Antibody substitutions against a T9SS domain protein

The surface this antibody Fv covers is a patch of strands and an adjoining short helix on a T9SS C-terminal target domain-containing protein from Ignavibacteriales. The strands mix acidic and hydrophobic side chains, while the helix presents arginines and a histidine.

Target sequence: MRMDGNIMSIWTALIDDSQLATGIEQEQHVPSEFRLYQNYPNPFNPETTISYDLKEPAHIQLKVYNVLGLEIATLVDESKQPGNYKVTVNARHLERSREMASGVYVYRLTTGKSEAVCKMVYLK

Starting Fv: VH: DVQLKQSGPGLVQPSQSLSITCTVSGFSLTKYDVHWVRQSPGKGLEWLGVISRGGEPRYNAAFISRLTISKDNSKSQVFFKMNSLQANDTGIYYCGRERYPGRMDYWGQGTSVTVSS VL: DIQMTQTTSSLSASLGDRVTISCRASQDIGRYLNWYQQKPDGTVKLLIYYASDLQSGVPSRFSGSGSGTDYSLTISNLEQEDIATYFCQQTDDDPLTFGGGTKLEIK

Predicted structure:
Amino acid sequence: MRMDGNIMSIWTALIDDSQLATGIEQEQHVPSEFRLYQNYPNPFNPETTISYDLKEPAHIQLKVYNVLGLEIATLVDESKQPGNYKVTVNARHLERSREMASGVYVYRLTTGKSEAVCKMVYLK
Amino acid sequence: DVQLKQSGPGLVQPSQSLSITCTVSGFSLTKYDVHWVRQSPGKGLEWLGVISRGGEPRYNAAFISRLTISKDNSKSQVFFKMNSLQANDTGIYYCGRERYPGRMDYWGQGTSVTVSS
Amino acid sequence: DIQMTQTTSSLSASLGDRVTISCRASQDIGRYLNWYQQKPDGTVKLLIYYASDLQSGVPSRFSGSGSGTDYSLTISNLEQEDIATYFCQQTDDDPLTFGGGTKLEIK
Repeated sequence: MRMDGNIMSIWTALIDDSQLATGIEQEQHVPSEFRLYQNYPNPFNPETTISYDLKEPAHIQLKVYNVLGLEIATLVDESKQPGNYKVTVNARHLERSREMASGVYVYRLTTGKSEAVCKMVYLK
Repeated sequence: DVQLKQSGPGLVQPSQSLSITCTVSGFSLTKYDVHWVRQSPGKGLEWLGVISRGGEPRYNAAFISRLTISKDNSKSQVFFKMNSLQANDTGIYYCGRERYPGRMDYWGQGTSVTVSS
Repeated sequence: DIQMTQTTSSLSASLGDRVTISCRASQDIGRYLNWYQQKPDGTVKLLIYYASDLQSGVPSRFSGSGSGTDYSLTISNLEQEDIATYFCQQTDDDPLTFGGGTKLEIK
């Protein structure tokens, strides 16, 4: 269930989902800080989820790098409203044309003002 | 503002080569992969290949014997060349910027190609 | 190769309708499924990625669902600018493959 920055009126249209919200939307979460979370699971094989929080509107980029510092994927490159976000990453798709390798990978979230960096470990 | 602009001939004789240049702006070819797809009446949309940000191409096996994708990072240009065109190669050819994994978030305007005698 | 099937090749609907376009993969593709809109002038844009995630700038009347082999695109409150052909694409395995498309017309 995905409800970024807003709330309310669509709840009355869906009967098979008992997630009826009150007048104050419980699904909406506006974070107090910019934050990049450690991926889960970590180590991963072959799939993991990267989570991040935006406290304000921003054009963001989320990119993946190998241990040599080479940029190998762009996961996000778009403007987003404040909220909590998740991105699914699969090692098989990061390594399509290259030999798949267990190892450390880095993911970096940037805005015009801020950046955060985490490591993730692929173990095949 | 991300753009991909395509150029190349629209009419090609059988057995000749097709060359299309995709000129990009609003992003760097050292940071994004670029895909090529075509659309034909007989086969719909077909993925042809991709050139990675590092300069390594990857091809659909059905086209690998006659297709070359290359680029010039400093000119922001991606080059598509396909040899030995036949009538069933008629269609619209597109370049597009990749977003992980393998989706094309911005497409070129398309190059209409007719193979005729 | 993973085959992507859109069994409905064309569809007519009225303004304001809710339409659903189906896409079936020949094997489980793990939700690595995108939806594209091709307008009559040939311009193409991404609508939905990862089966259900809405691309930035796309109206919320578009939604995607599905998992495994069966996926769908739903357009609620159909508008005139929704006249287009809609394609699914799997990106789970090479070669990347597309469905045959569903042409949507307003009657």

All structures here are computed, and each change in binding reflects how a structure prediction model rates that variant's interface, not a measurement. Numbering runs sequentially along each chain. Binder residues are marked VH or VL, and all others belong to the target.

At the start, VH Y100 lies against L75, V89, H93 and L94, with VH P101 beside it on H93. VH K31 and VH R99 form salt bridges with E71 and E78, while VL D92 and VL D94 pair with R92 and R96. Each round alters the template, meaning the best design so far, and is judged against it.

1. What does VH E56->K do in CDR-H2? By the model, the variant is about as likely to bind as the template. Neither the glutamate nor the lysine holds a steady contact with the target, which may be why reversing the charge matters so little here. VL Y50 gains a hydrogen bond to T88 elsewhere, without a clear benefit. The template stays as it is.

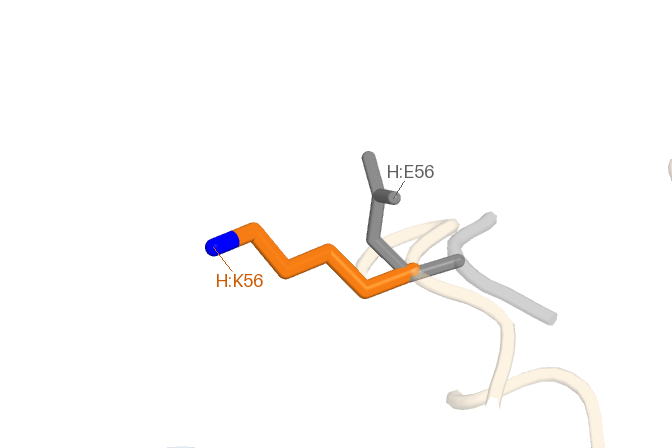
VH E56->K, with no target residue near enough to draw; close-ups show the old side chain in gray, the new one in orange and target residues in blue. Dashes in these pictures mark polar contacts in a single prediction; the text follows the consensus of the predictions, so the two can differ.

2. How does VL D53->A fare in CDR-L2? The model finds this variant less likely to bind, and it is dropped. Neither side chain touches the target steadily, yet the Fv shifts its pose. The aspartate may help through longer-range charge effects or by supporting its loop, but direct contacts do not explain the loss.

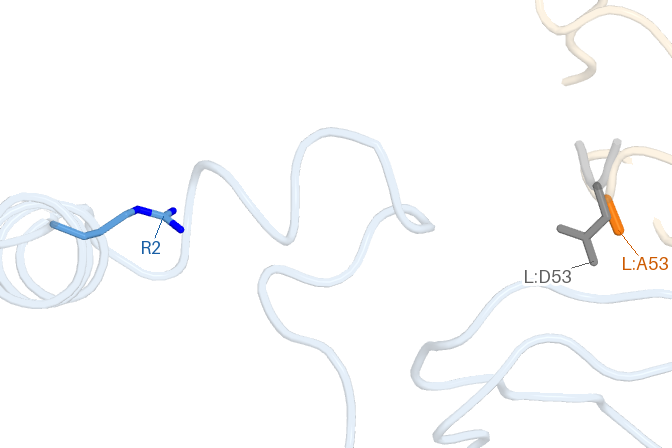
VL D53->A, shown with target R2.

3. What happens with VH P101->I in CDR-H3? Binding becomes far less likely, by the model. The proline rests against H93, whereas the isoleucine variant cannot be placed on the target with confidence. Proline restricts the backbone, so it may hold the loop in a shape that presents the neighbouring VH Y100. The template keeps it.

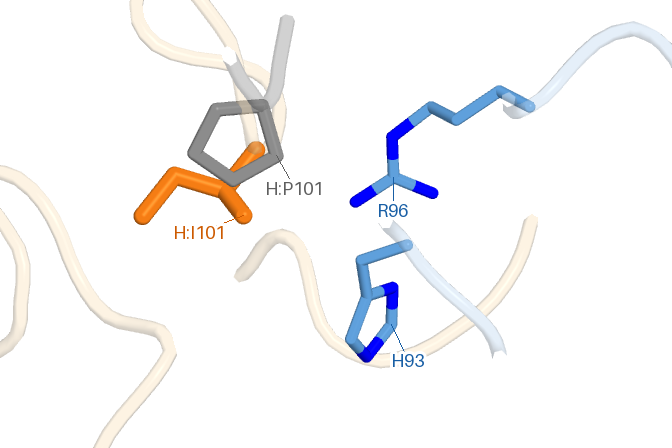
VH P101->I, shown with target H93 and R96.

4. And with VH P101->L? This variant is also far less likely to bind in the model's view, and is set aside. The proline's contact with H93 again gives way to an uncertain pose. Leucine branches farther from the backbone than isoleucine and does no better, suggesting that hydrophobicity alone cannot replace the compact ring.

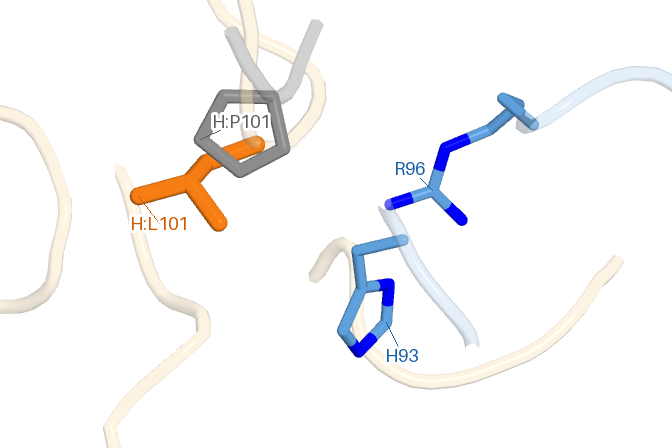
VH P101->L, shown with target H93 and R96.

5. What comes of VH P101->Q together with VL S56->N in CDR-L2? The model rates the pair far less likely to bind, so neither is kept. In the template, the proline meets H93 and the serine meets E78, but the variant has no reliable pose. The substitutions cannot be separated, although losing the proline could be enough, given the previous two rounds.

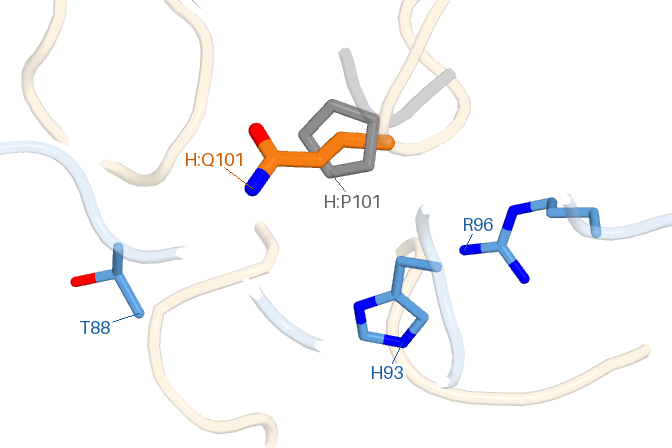
VH P101->Q, shown with target T88, H93 and R96.

6. What is the effect of VH R97->K, at the base of CDR-H3? By the model, the variant is more likely to bind, and it becomes the template. Neither residue contacts the target steadily, but VL Y32 gains a hydrogen bond to N90. Lysine keeps the positive charge with a smaller end group, which may let the loops settle differently. Any such effect is indirect.

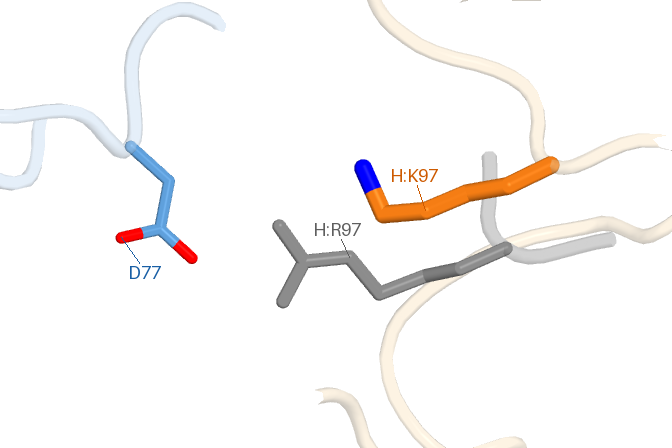
VH R97->K, shown with target D77.

7. Where does VH Y32->Q, in CDR-H1, lead? It leaves the Fv less likely to bind, by the model, and is not carried forward. The tyrosine lies on T74 and hydrogen-bonds to D77, while glutamine makes no lasting contact. The pose shifts, and VH R53, VH R99 and VH Y100 lose hydrogen bonds to the target's backbone. New contacts, including a salt bridge from VH R53 to E71, do not appear to compensate. The ring probably supplies a flat surface and a reach that glutamine lacks.

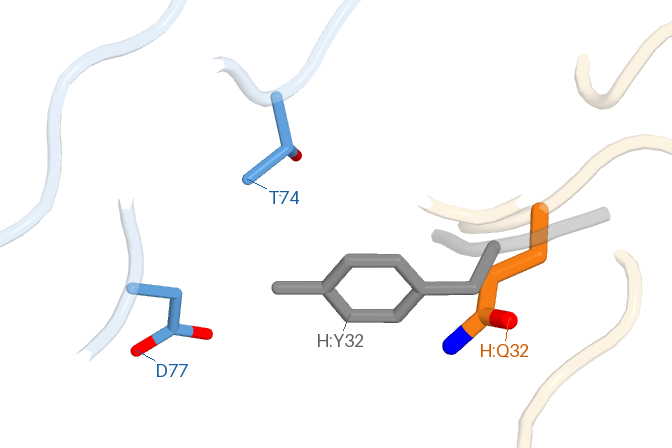
VH Y32->Q, shown with target T74 and D77.

8. What does VL D92->S do in CDR-L3? The model makes binding less likely, so the aspartate stays. It forms a salt bridge with R92 and a hydrogen bond to H93, with backbone hydrogen bonds to both as well. Serine holds none of these steadily, though VL T91 picks up a backbone hydrogen bond to H93. A short, neutral side chain seems a poor match for this basic helix.

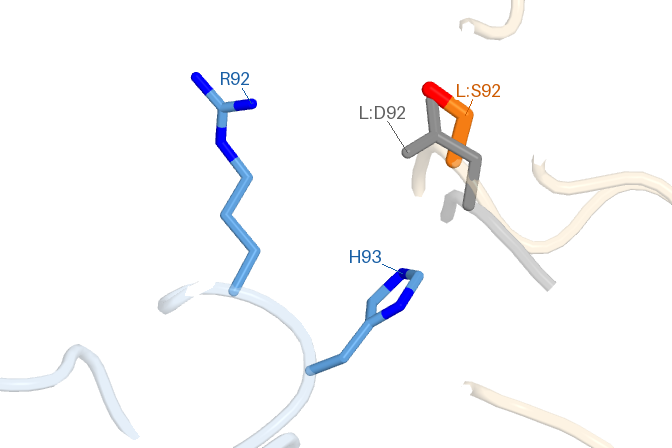
VL D92->S, shown with target R92 and H93.

9. How does VH E56->K fare on the template carrying VH K97? This time the variant is more likely to bind, by the model, and it becomes the new template. The glutamate only grazes S97, whereas the lysine settles against it, and VH R58 comes to rest on S97 too. Lysine's longer chain may provide the reach. The contrast with round 1 suggests that a substitution's value depends on the rest of the design.

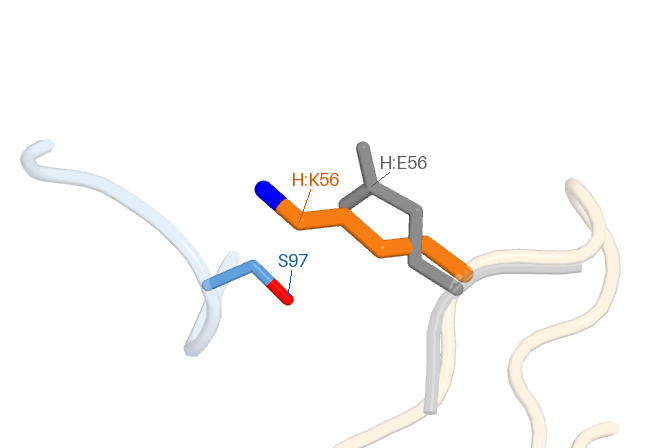
VH E56->K, shown with target S97.

10. What follows from VL T91->K combined with VL D94->L, both in CDR-L3? The model judges the variant far less likely to bind, and both are discarded. VL K91 keeps the backbone hydrogen bond to R96 and adds one to H93. VL L94 lies against R96, which the aspartate only brushes in this template, while VH R58 loses its contact with S97 and moves away from R96. Adding a positive charge and removing a negative one beside a basic helix may outweigh the new contacts, but neither substitution is tested alone.

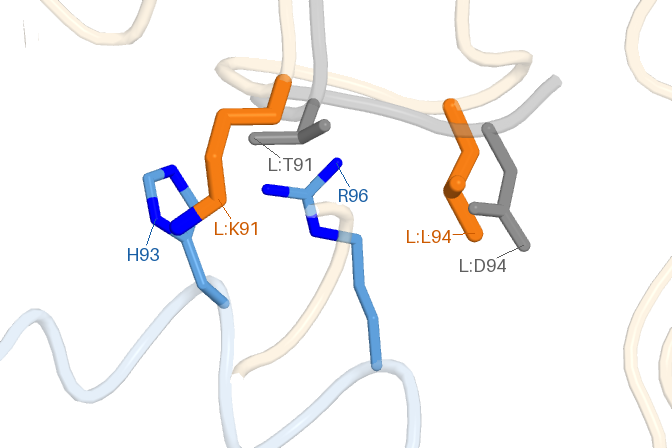
VL T91->K and VL D94->L, shown with target H93 and R96.

11. What about VH R99->K in CDR-H3? The variant is less likely to bind, by the model, and the template is unchanged. Lysine preserves the salt bridge with E78, but the adjacent VH Y100 loses its packing against H93 and L94. Arginine therefore seems to offer more than charge, perhaps positioning the loop through its longer side chain and broad, flat tip.

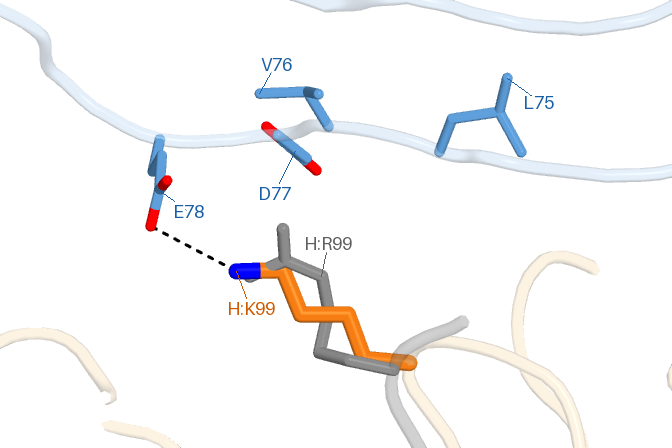
VH R99->K, shown with target L75, V76, D77 and E78.

12. How does VL D92->S do now that VH K56 is in place? Once again the model finds binding less likely, and the substitution is dropped. Serine retains a backbone hydrogen bond to H93, but loses the aspartate's other bonds to R92 and H93, including the salt bridge. The same result on two templates points to the carboxylate as a useful feature.

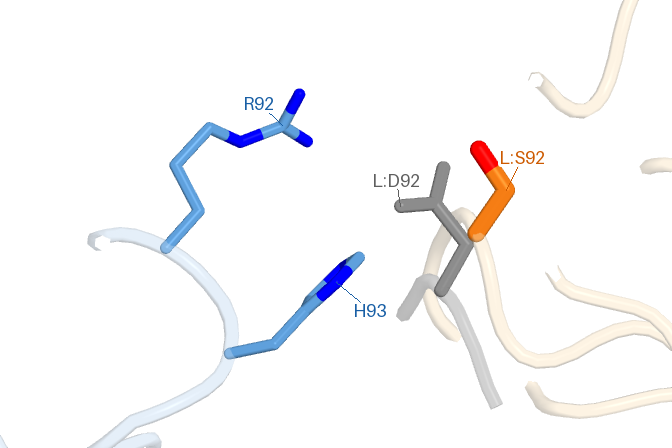
VL D92->S, shown with target R92 and H93.

13. What happens when VH Y100->N accompanies VL D92->W? By the model, the Fv is far less likely to bind, and neither change is kept. No dependable pose emerges. Asparagine is probably too small and polar to cover L75, V89 and L94 as the tyrosine does, and tryptophan cannot form the aspartate's salt bridge with R92. Either change, or both, could be responsible.

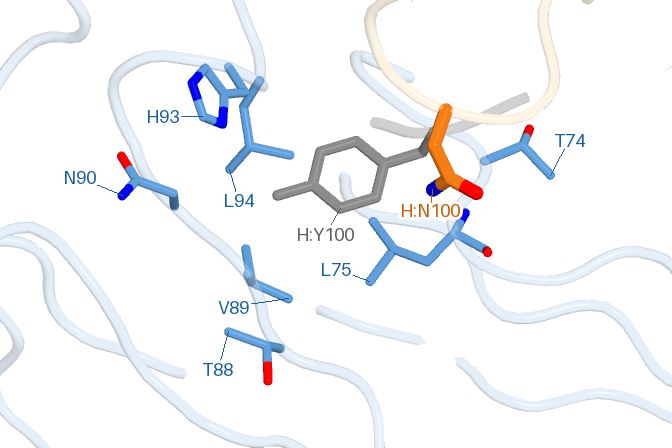
VH Y100->N, with the variant laid onto the earlier design's pose, shown with target L75, V89, N90, H93 and L94.

14. What comes of VH R99->K paired with VL Y32->R in CDR-L1? Binding is far less likely according to the model, so the template stands. The VL tyrosine hydrogen-bonds to E47 and lies against N90 and H93, but the variant's placement is uncertain. VH R99->K alone costs less in round 11, which suggests that VL R32 adds to the damage. It removes an aromatic ring and could bring positive charge near R92.

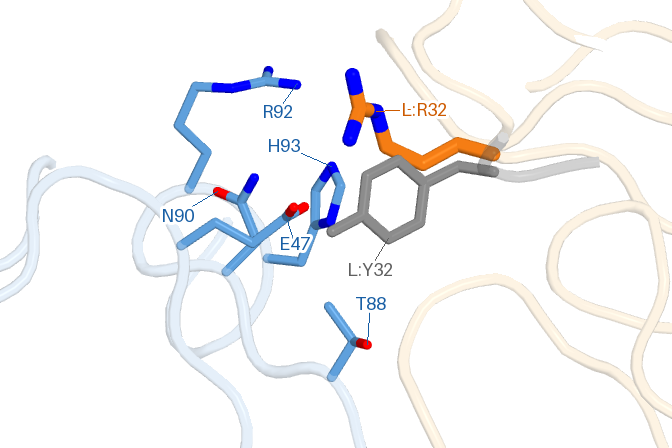
VL Y32->R, with the variant laid onto the earlier design's pose, shown with target E47, N90, R92 and H93.

15. What do VH R53->E and VH G54->F do together in CDR-H2? The model finds this variant far more likely to bind, and it becomes the template. VH R53 has a salt bridge with E71 and lies on A73, whereas VH E53 only skims R98. VH F54 presses against S97 and R98, where glycine has no steady contact. The pose shifts, and VL D92 gains a backbone hydrogen bond to R96. Meanwhile VH K31 loses its salt bridge with E71, VH Y32 leaves T74 and VH R58 leaves S97. The new ring and the charge reversal could both suit the region around R98, so neither can take sole credit.

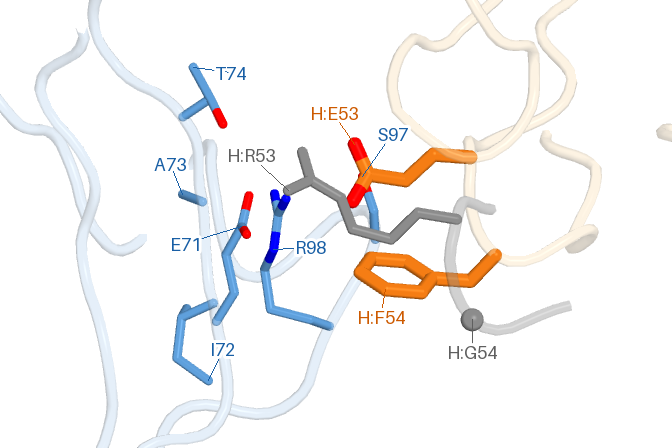
VH R53->E and VH G54->F, shown with target E71, A73, S97 and R98.

16. What is the effect of VL D93->E in CDR-L3? By the model, the likelihood of binding is essentially unchanged, and the aspartate stays. Both side chains make only glancing contact with R92 and R96. The charge is the same, and the extra length appears to add nothing.

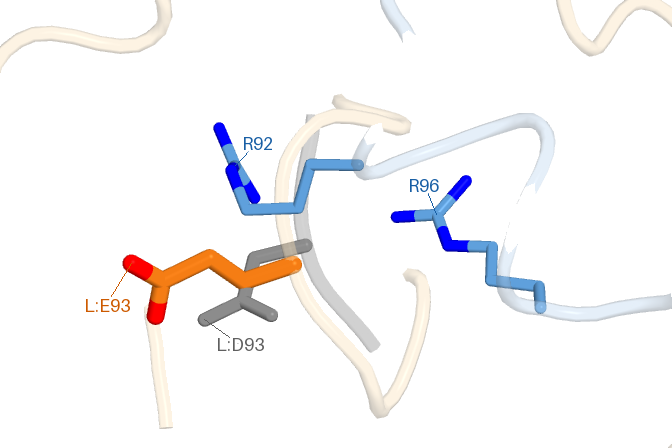
VL D93->E, shown with target R92 and R96.

The best design overall comes from round 15 and carries VH R53->E, VH G54->F, VH E56->K and VH R97->K. By the model, it is far more likely to bind than the starting Fv, and its interface is predicted with confidence.

Final Fv: VH: DVQLKQSGPGLVQPSQSLSITCTVSGFSLTKYDVHWVRQSPGKGLEWLGVISEFGKPRYNAAFISRLTISKDNSKSQVFFKMNSLQANDTGIYYCGKERYPGRMDYWGQGTSVTVSS VL: DIQMTQTTSSLSASLGDRVTISCRASQDIGRYLNWYQQKPDGTVKLLIYYASDLQSGVPSRFSGSGSGTDYSLTISNLEQEDIATYFCQQTDDDPLTFGGGTKLEIK

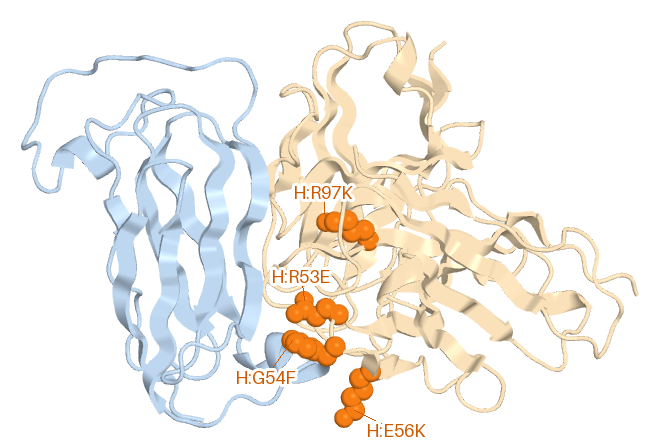
The final complex, with the target in pale blue, the binder in pale orange and side chains that differ from the start as orange spheres.

So what does this target want from a binder? The predictions favor aromatic rings across the strands and helix. In the final model, VH Y100 covers L75, V87 and L94 and hydrogen-bonds to the backbone of T88 and N90. VH Y32 bonds to D77, VL Y32 to E47 and N90, and VL Y50 to T88. VH F54 extends the interface onto S97 and R98, a change tested only alongside VH E53.

Along the basic helix, the predictions favor an aspartate at VL 92 facing R92 and H93, supported by backbone hydrogen bonds from VL T91 and VL D92. In CDR-H3 they favor lysine at VH 97, proline at VH 101 and arginine at VH 99, which ends up bonded to the backbone of D77. Lysine at VH 56 helps once VH K97 is present.

The predictions argue against replacing VH P101, trading VH Y32 for glutamine, or removing the acids at VL D53 and VL D92. Less certainly, they also disfavor making the VL loops more positive beside the helix. The salt bridges to E71, by contrast, appear dispensable when CDR-H2 reaches toward S97 and R98.